# Tuning a nanobody against a heme-degrading protein

A tryptophan on one of the target's helices offers a broad aromatic face amid charged and polar neighbours. The target is a heme-degrading domain-containing protein from Erysipelotrichales, possibly a single domain of it, and the binder is a 126-residue nanobody. Every structure and binding effect here is a model prediction, not an experimental finding.

Target sequence: MEELLQLEKDLSFISFDHEDAYHLGQMLVDKVNTQNLKPLRIRIVLNHDIVFQYLMNGKNGEEWLNRKQKTVEMFEHSSYYIWTCQETNHQYDKYLDDDSMAICGGGFPLIVNDEIIGCCIVSGLQHDQDHQIIVDCLKELKRKKEDL

Starting nanobody: EVQLVESGGGLVQAGDSLRLSCTASGRTLSFFAVAWFRQAPGKEREFVSVIFPDSDTTDYADSVRGRFSISADSAKNTVYLQMNSLKPEDTAVYYCAVSSQPSYFTASEPERYRHWGQGTQVTVSS

Here is the predicted structure of the unmutated complex.
Amino acid sequence: MEELLQLEKDLSFISFDHEDAYHLGQMLVDKVNTQNLKPLRIRIVLNHDIVFQYLMNGKNGEEWLNRKQKTVEMFEHSSYYIWTCQETNHQYDKYLDDDSMAICGGGFPLIVNDEIIGCCIVSGLQHDQDHQIIVDCLKELKRKKEDL
Amino acid sequence: EVQLVESGGGLVQAGDSLRLSCTASGRTLSFFAVAWFRQAPGKEREFVSVIFPDSDTTDYADSVRGRFSISADSAKNTVYLQMNSLKPEDTAVYYCAVSSQPSYFTASEPERYRHWGQGTQVTVSS
């Protein structure tokens, strides 16, 4: 749990705009193709606007994206952290019957100067792998932005 | 509202195979965790297997791992339990159930499942 909170701090940005969102979306698609993973649903939200959404071939519908987004927006942490808290401490028992939420990995807050301005949502893999692909792509994006 | 109908139960001999089906109406199963439980006379419900159809992720109770296989057919909105090498101790009423929260640690807990089928009897004679 503490490591997941530190990860959110480590993957925060000084700036994050619509072009960054587009590049993050492309990186996620490229990761699927280069690693021969199952197809994803991808959504990136900034200031309550969907600025990137892509459903790869074989994926239909937005329900998982909506549910994961709501979880991140309501609890203000990665949905994998929320899942860990539920598994460890039963912190979210009252939401287990709430079909509008998804207590599983694949949602990650986009943080700029200690403020959550949006989220990156992925659906289509095992939920810990959904989480990890976002983390890997955010690490790469952060490194690229620091080289500019 | 989701409704579940199991089928495929019956009387078989030890060593035989049987395939159970769980067909849903009202909601698409790809948005749920879908599990099989079983209950032998005088015993509590026992977790058998779970699938998360959207990611095709599966898990099994140790007592059936390697003998049973769970799968989904999204076009038919149906989950299957293929039961091979059946033993008399597999005799039970088998129930299909769905949960809206995909949680691997709680997938074996019957209280996490909101909707249940009526069950189908599987009897394995020696």

Numbering is sequential along each chain, with no antibody scheme. Each candidate mutates the nanobody and is compared with the current lead, initially the starting design.

## 1. Positions 55 and 57

Problem: In CDR2, S55 rests on target L125 and hydrogen-bonds through its backbone to target K38, while T57 lies against target Q126. What does S55->Y/T57->L do to binding?

Solution: It impairs predicted binding, and the model cannot place the candidate reliably. Both side chains grow, so crowding is plausible, though neither can be blamed alone.

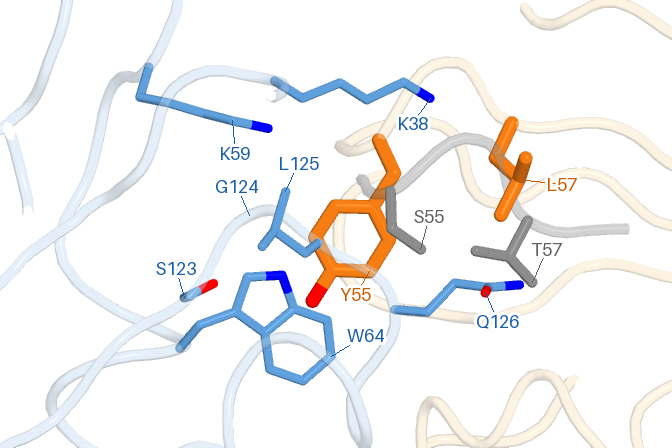
S55->Y/T57->L near target K38, L125 and Q126, with old side chains gray, new ones orange and target residues blue. Each close-up shows one of several predicted models, with close polar atoms joined by dashes; the text goes by what most predictions agree on, which may be fewer bonds.

## 2. Positions 54 and 114

Problem: D54 in CDR2 forms salt bridges with target R41 and K59 and touches W64, that helical tryptophan. R114 in CDR3 leans on target D97. What would you expect from D54->H/R114->K?

Solution: Probably weaker binding. No dependable pose emerges. Losing an acid beside basic target residues is a likely cost, but the lysine may contribute.

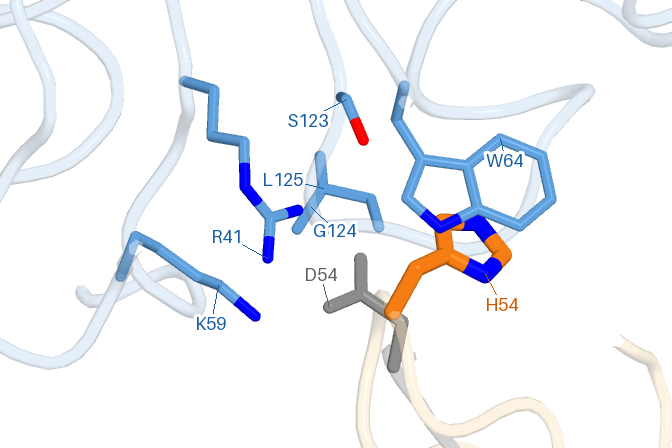
D54->H near target R41, K59 and W64.

## 3. Position 104

Problem: Y104 in CDR3 lies against target Q126 and H127. Does Y104->R give a stronger binder, a weaker binder or no change?

Solution: A weaker binder, by prediction. Its placement is uncertain, so no contacts explain the result. The starting design remains the current lead.

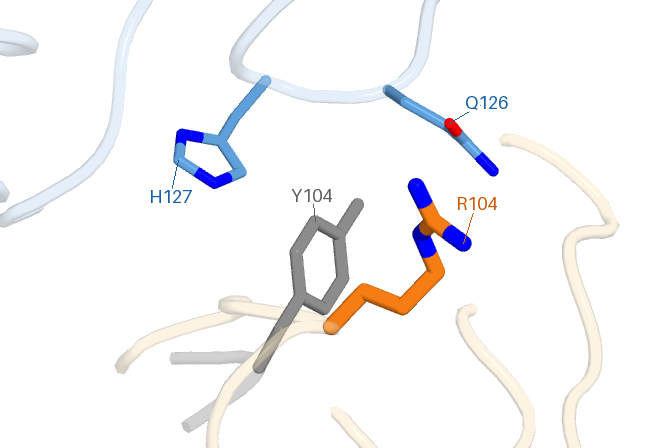
Y104->R beside target Q126 and H127.

## 4. Position 101

Problem: Q101 in CDR3 touches target L96 and hydrogen-bonds to the target backbone at D98, M101 and I103. Is Q101->L a help, a hindrance or neither?

Solution: A large predicted help, and the candidate becomes the current lead. Leucine gives up those hydrogen bonds and nestles against target Q86, L96 and I103, suggesting that this spot prefers nonpolar packing. The pose also shifts, with binder R27 trading its salt bridge to target E63 for one to D97.

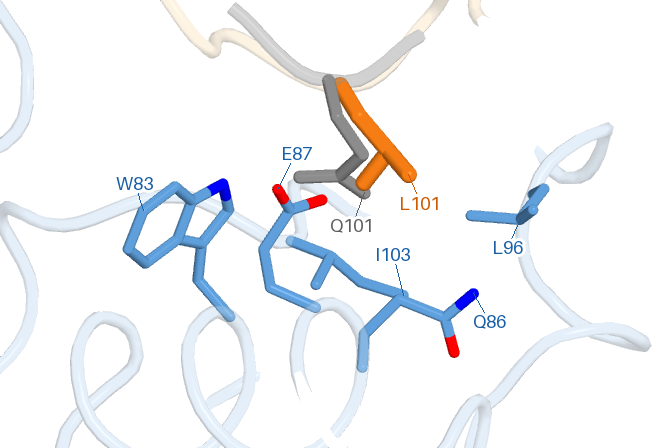
Q101->L among target Q86, L96 and I103, with the old binder laid onto the new pose.

## 5. Positions 31 and 54

Problem: F31 in CDR1 contacts target E63, W64, R67 and D99. D54 now pairs with target R41, touches W64 and hydrogen-bonds to K59 and S123. If only improvements are worth making, does F31->Y/D54->E qualify?

Solution: It qualifies; predicted binding goes up, and both mutations join the current lead. Tyrosine keeps the same neighbours. Glutamate swaps target R41 for a salt bridge with K68, despite approaching the like-charged D130. Its longer reach may help, but the credit cannot be divided.

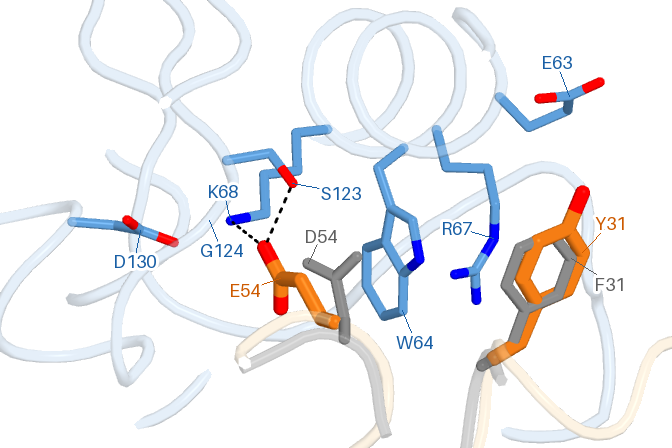
F31->Y/D54->E near target W64, R67, K68 and D130.

## 6. Position 102

Problem: P102 in CDR3 sits against target W83, C104 and H127, with a backbone hydrogen bond to W83. How would P102->G change the interaction?

Solution: It is predicted to weaken it greatly. Glycine only grazes target I103, C104 and H127, and binder L101 loses target Q86. The proline ring probably both fills space and stiffens the loop.

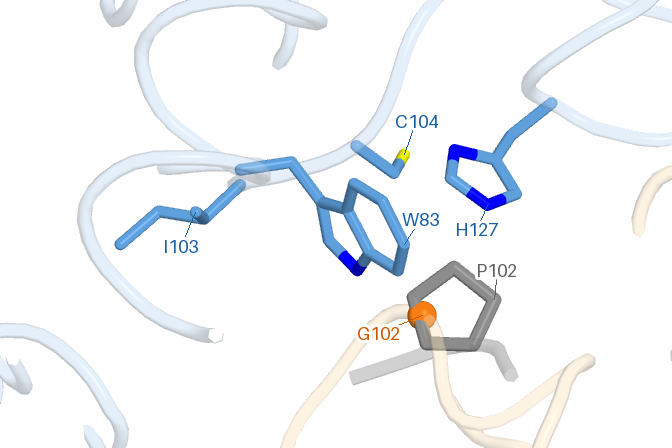
P102->G near target W83, C104 and H127.

## 7. Positions 31 and 103

Problem: Y31 covers target E63, W64, R67 and D99, while S103 in CDR3 just brushes target E87. Explain what Y31->I/S103->G does to binding.

Solution: It impairs predicted binding. Isoleucine keeps target R67 and D99 but misses E63 and W64, and glycine makes only faint contacts. Lost aromatic surface, a looser CDR3 or both could be responsible.

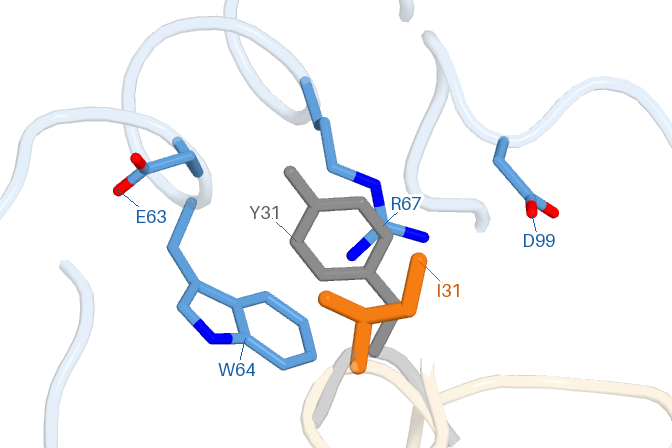
Y31->I near target E63, W64, R67 and D99.

## 8. Position 104

Problem: Y104 still lies against target Q126 and H127. What would you expect Y104->R to do in the current lead?

Solution: Probably strengthen binding, and the mutation is kept. Arginine holds on to target Q126 and forms a salt bridge with D128, while binder F52 and S55 gain contact with Q126. The same mutation hurt in candidate 3, so its value seems to depend on the changes since made at 31, 54 and 101, perhaps through how they seat the loop.

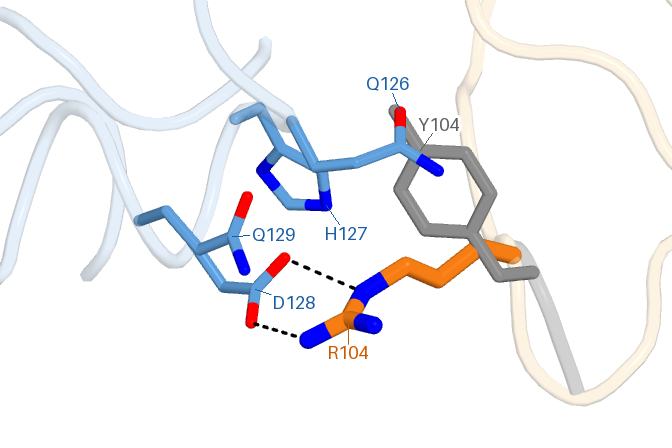
Y104->R beside target Q126, H127 and D128.

## 9. Position 32

Problem: F32 in CDR1 scarcely reaches target D99. Sort F32->W as stronger, weaker or unchanged.

Solution: Weaker, in the model. Tryptophan presses on target D99 and hydrogen-bonds to it, but binder R27 loses its salt bridge there and binder Y31 leaves target W64. The larger ring appears to unsettle its neighbours.

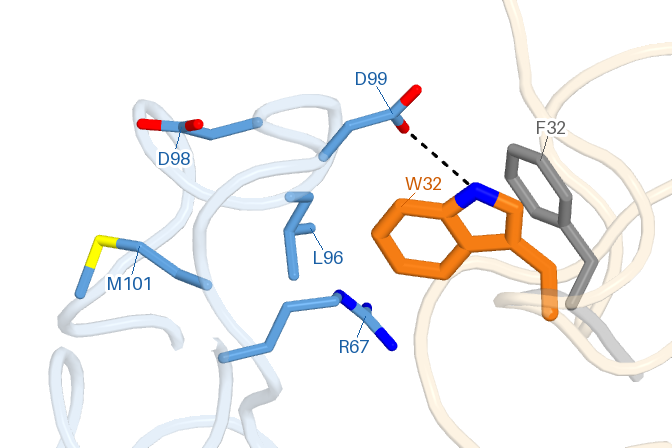
F32->W near target R67, L96 and D99.

## 10. Position 52

Problem: F52 in CDR2 rests on target Q126. What is your verdict on F52->I: help, hindrance or neither?

Solution: A major predicted hindrance, leaving no trustworthy pose. A branched side chain may be unable to replace the flat ring, either against the target or in supporting CDR2.

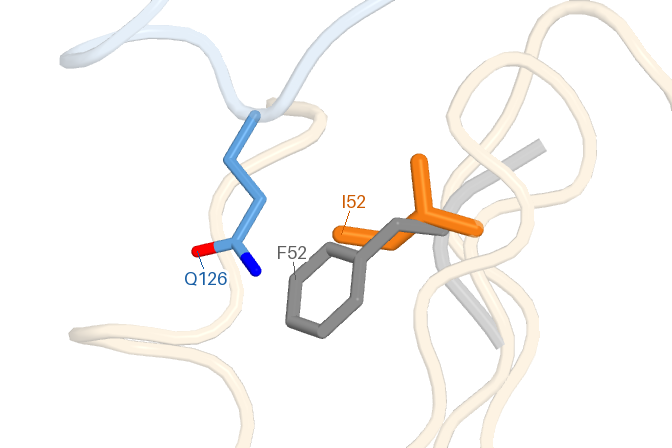
F52->I beside target Q126.

## 11. Position 28

Problem: T28 in CDR1 makes only glancing contact with target D99. Does T28->H qualify as an improvement?

Solution: It doesn't; predicted binding falls sharply. Histidine finds no lasting partner, and binder R27 loses target D97 and approaches the like-charged R67. Binder E54 gains salt bridges, yet these do not compensate. The damage looks indirect, perhaps through a shifted CDR1.

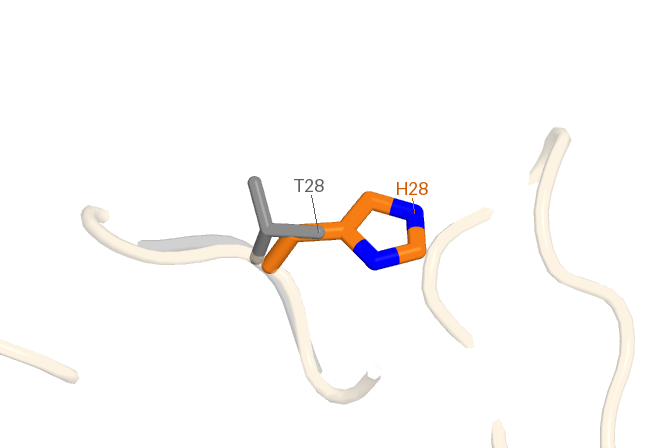
T28->H, with the old binder laid onto the new pose and no target residue close enough to draw.

## 12. Position 57

Problem: T57 hydrogen-bonds to target K38 and touches Q126. How would T57->S change the interaction?

Solution: It is predicted to strengthen it, and serine enters the current lead. The bond to target K38 survives while the Q126 contact goes. Binder P53 now meets target W64, and binder E54 meets target G124, so removing a methyl group may let CDR2 settle closer.

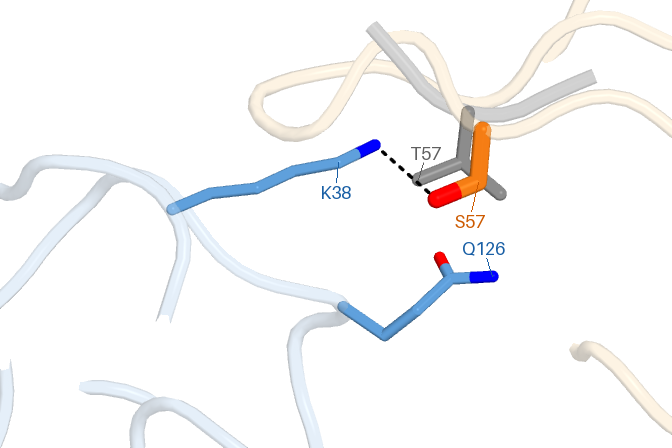
T57->S near target K38 and Q126.

## 13. Positions 55 and 57

Problem: S55 touches target L125, and both S55 and S57 hydrogen-bond to target K38. What does S55->A/S57->Y do to binding?

Solution: It severely impairs predicted binding. Alanine keeps the old contacts and adds target Q126, while tyrosine trades K38 for Q126. Binder F52 loses target Q126, and binder P53 loses target W64. Bulk at 57 may rearrange the loop, though the alanine is not tested alone.

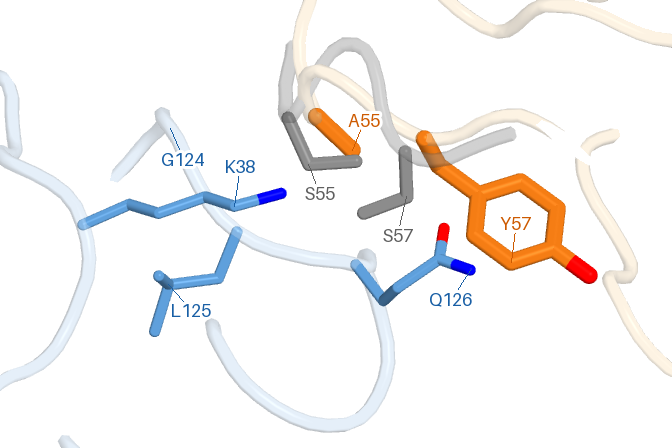
S55->A/S57->Y near target K38, L125 and Q126.

## 14. Positions 27 and 31

Problem: R27 in CDR1 forms salt bridges with target D97 and D99, and Y31 spans target E63, W64, R67 and D99. What would you expect from R27->Y/Y31->M?

Solution: Probably much weaker binding. The model finds no convincing placement. The candidate removes both a charge facing an acidic loop and the ring beside target W64, and either loss could matter.

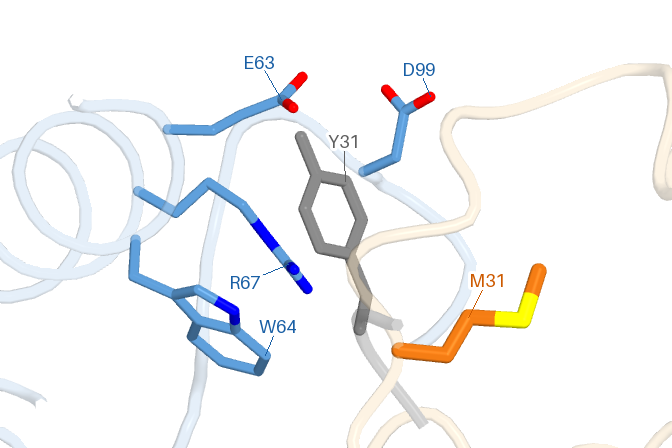
Y31->M near target E63, W64, R67 and D99.

## 15. Positions 30 and 57

Problem: S30 in CDR1 skims target W64, and S57 hydrogen-bonds to target K38. Where does S30->Y/S57->W belong: stronger, weaker or unchanged?

Solution: Far weaker, by prediction, with no reliable pose. Every candidate with a large residue at 57 has lost ground, which suggests limited room, although each carries another mutation too.

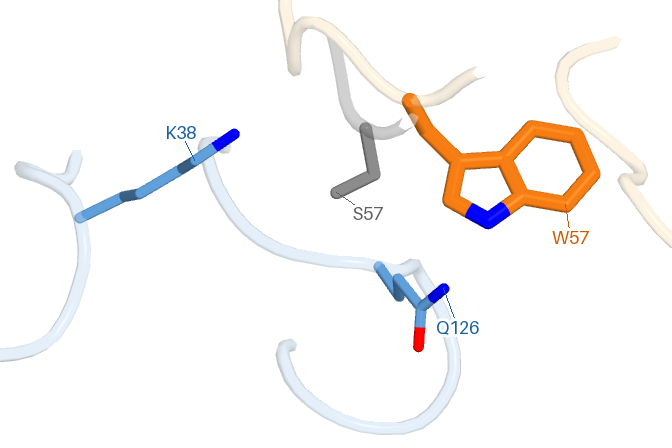
S57->W near target K38 and Q126.

## 16. Position 54

Problem: E54 pairs with target K68, hydrogen-bonds to K59 and S123, touches W64 and G124, and sits near D130. Is E54->Y a help, a hindrance or neither?

Solution: A large predicted hindrance. Tyrosine keeps much of the packing, adds target H127 and hydrogen-bonds to K68 and D130, but the salt bridge is gone. As with histidine in candidate 2, the inference is that this position needs negative charge more than a ring.

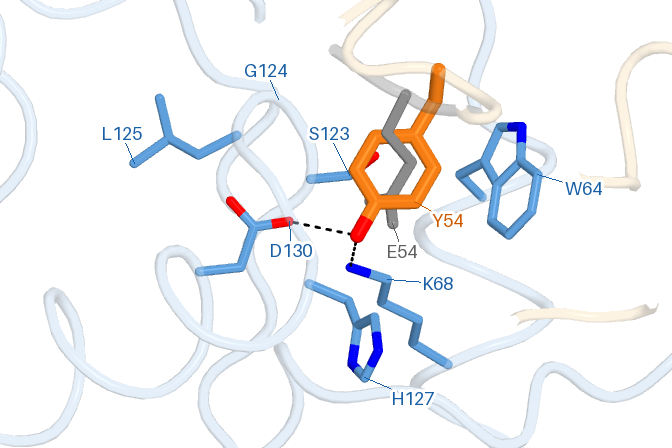
E54->Y among target W64, K68, H127 and D130.

## 17. Position 28

Problem: T28 remains at the fringe of target D99. With a budget only for improvements, does T28->P qualify?

Solution: It doesn't; predicted binding goes down. Proline touches target D99 just as lightly, so local contacts explain little. Farther off, binder P102 loses its hydrogen bond to target H127. As with histidine here, an indirect shift seems likely.

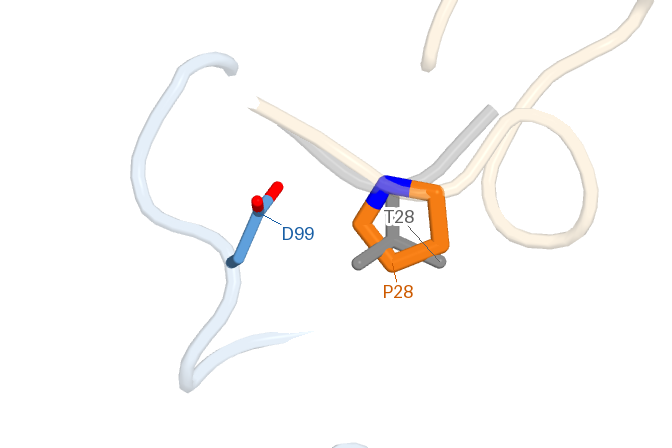
T28->P beside target D99.

## 18. Positions 32 and 100

Problem: F32 hardly touches target D99, and S100 in CDR3 hydrogen-bonds to the backbone of target L96. How would F32->L/S100->M change the interaction?

Solution: It is predicted to weaken it. Leucine reaches target W64 and C104, and methionine exchanges the hydrogen bond for packing on L96 and D99. However, binder R27 loses target D97 and binder Y31 loses target W64. The new contacts may cost more than they supply, though the mutations cannot be judged separately.

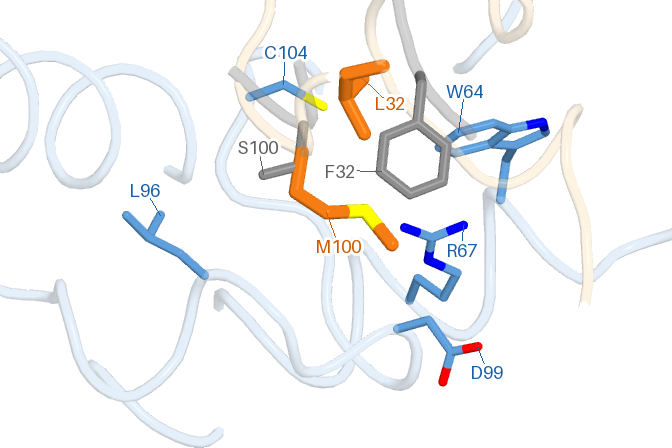
F32->L/S100->M near target W64, L96, D99 and C104.

## What the target wants

The best design is candidate 12, carrying F31->Y/D54->E/T57->S/Q101->L/Y104->R. Its modelled interface is confident, and it is predicted to bind far better than the start.

Final nanobody: EVQLVESGGGLVQAGDSLRLSCTASGRTLSYFAVAWFRQAPGKEREFVSVIFPESDSTDYADSVRGRFSISADSAKNTVYLQMNSLKPEDTAVYYCAVSSLPSRFTASEPERYRHWGQGTQVTVSS

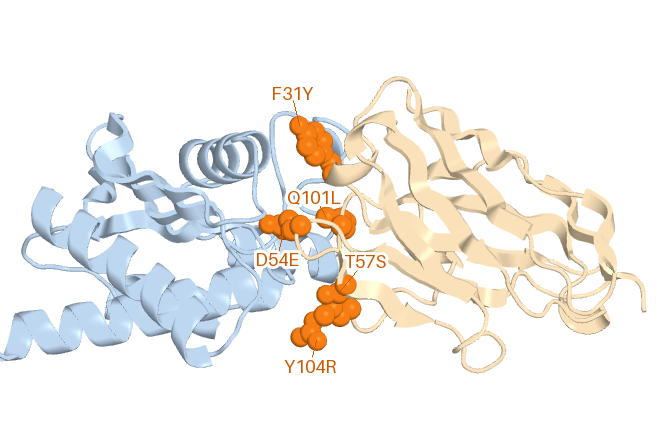
The whole final complex, with the target pale blue, the binder pale orange and side chains that differ from the start as orange spheres.

In CDR3, the predictions favor leucine at 101 against target L96 and I103, and proline at 102 against target C104 and H127. Arginine at 104 suits target D128, but is favored only with the earlier accepted mutations in place.

In CDR2, they favor phenylalanine at 52 on target Q126, an acid at 54 facing target K68, and serine at 57 beside target K38. In CDR1, they lean toward arginine at 27 for target D97 and D99 and an aromatic ring at 31 on target W64, though both rest on paired mutations.

They disfavor glycine at 102, losing the charge at 54, bulk around 55 and 57, and the replacements tried at 28 and 32, where even lightly touching residues seem to position their neighbours. Extra contacts are a poor bargain here when they displace an existing salt bridge or the packing on target W64.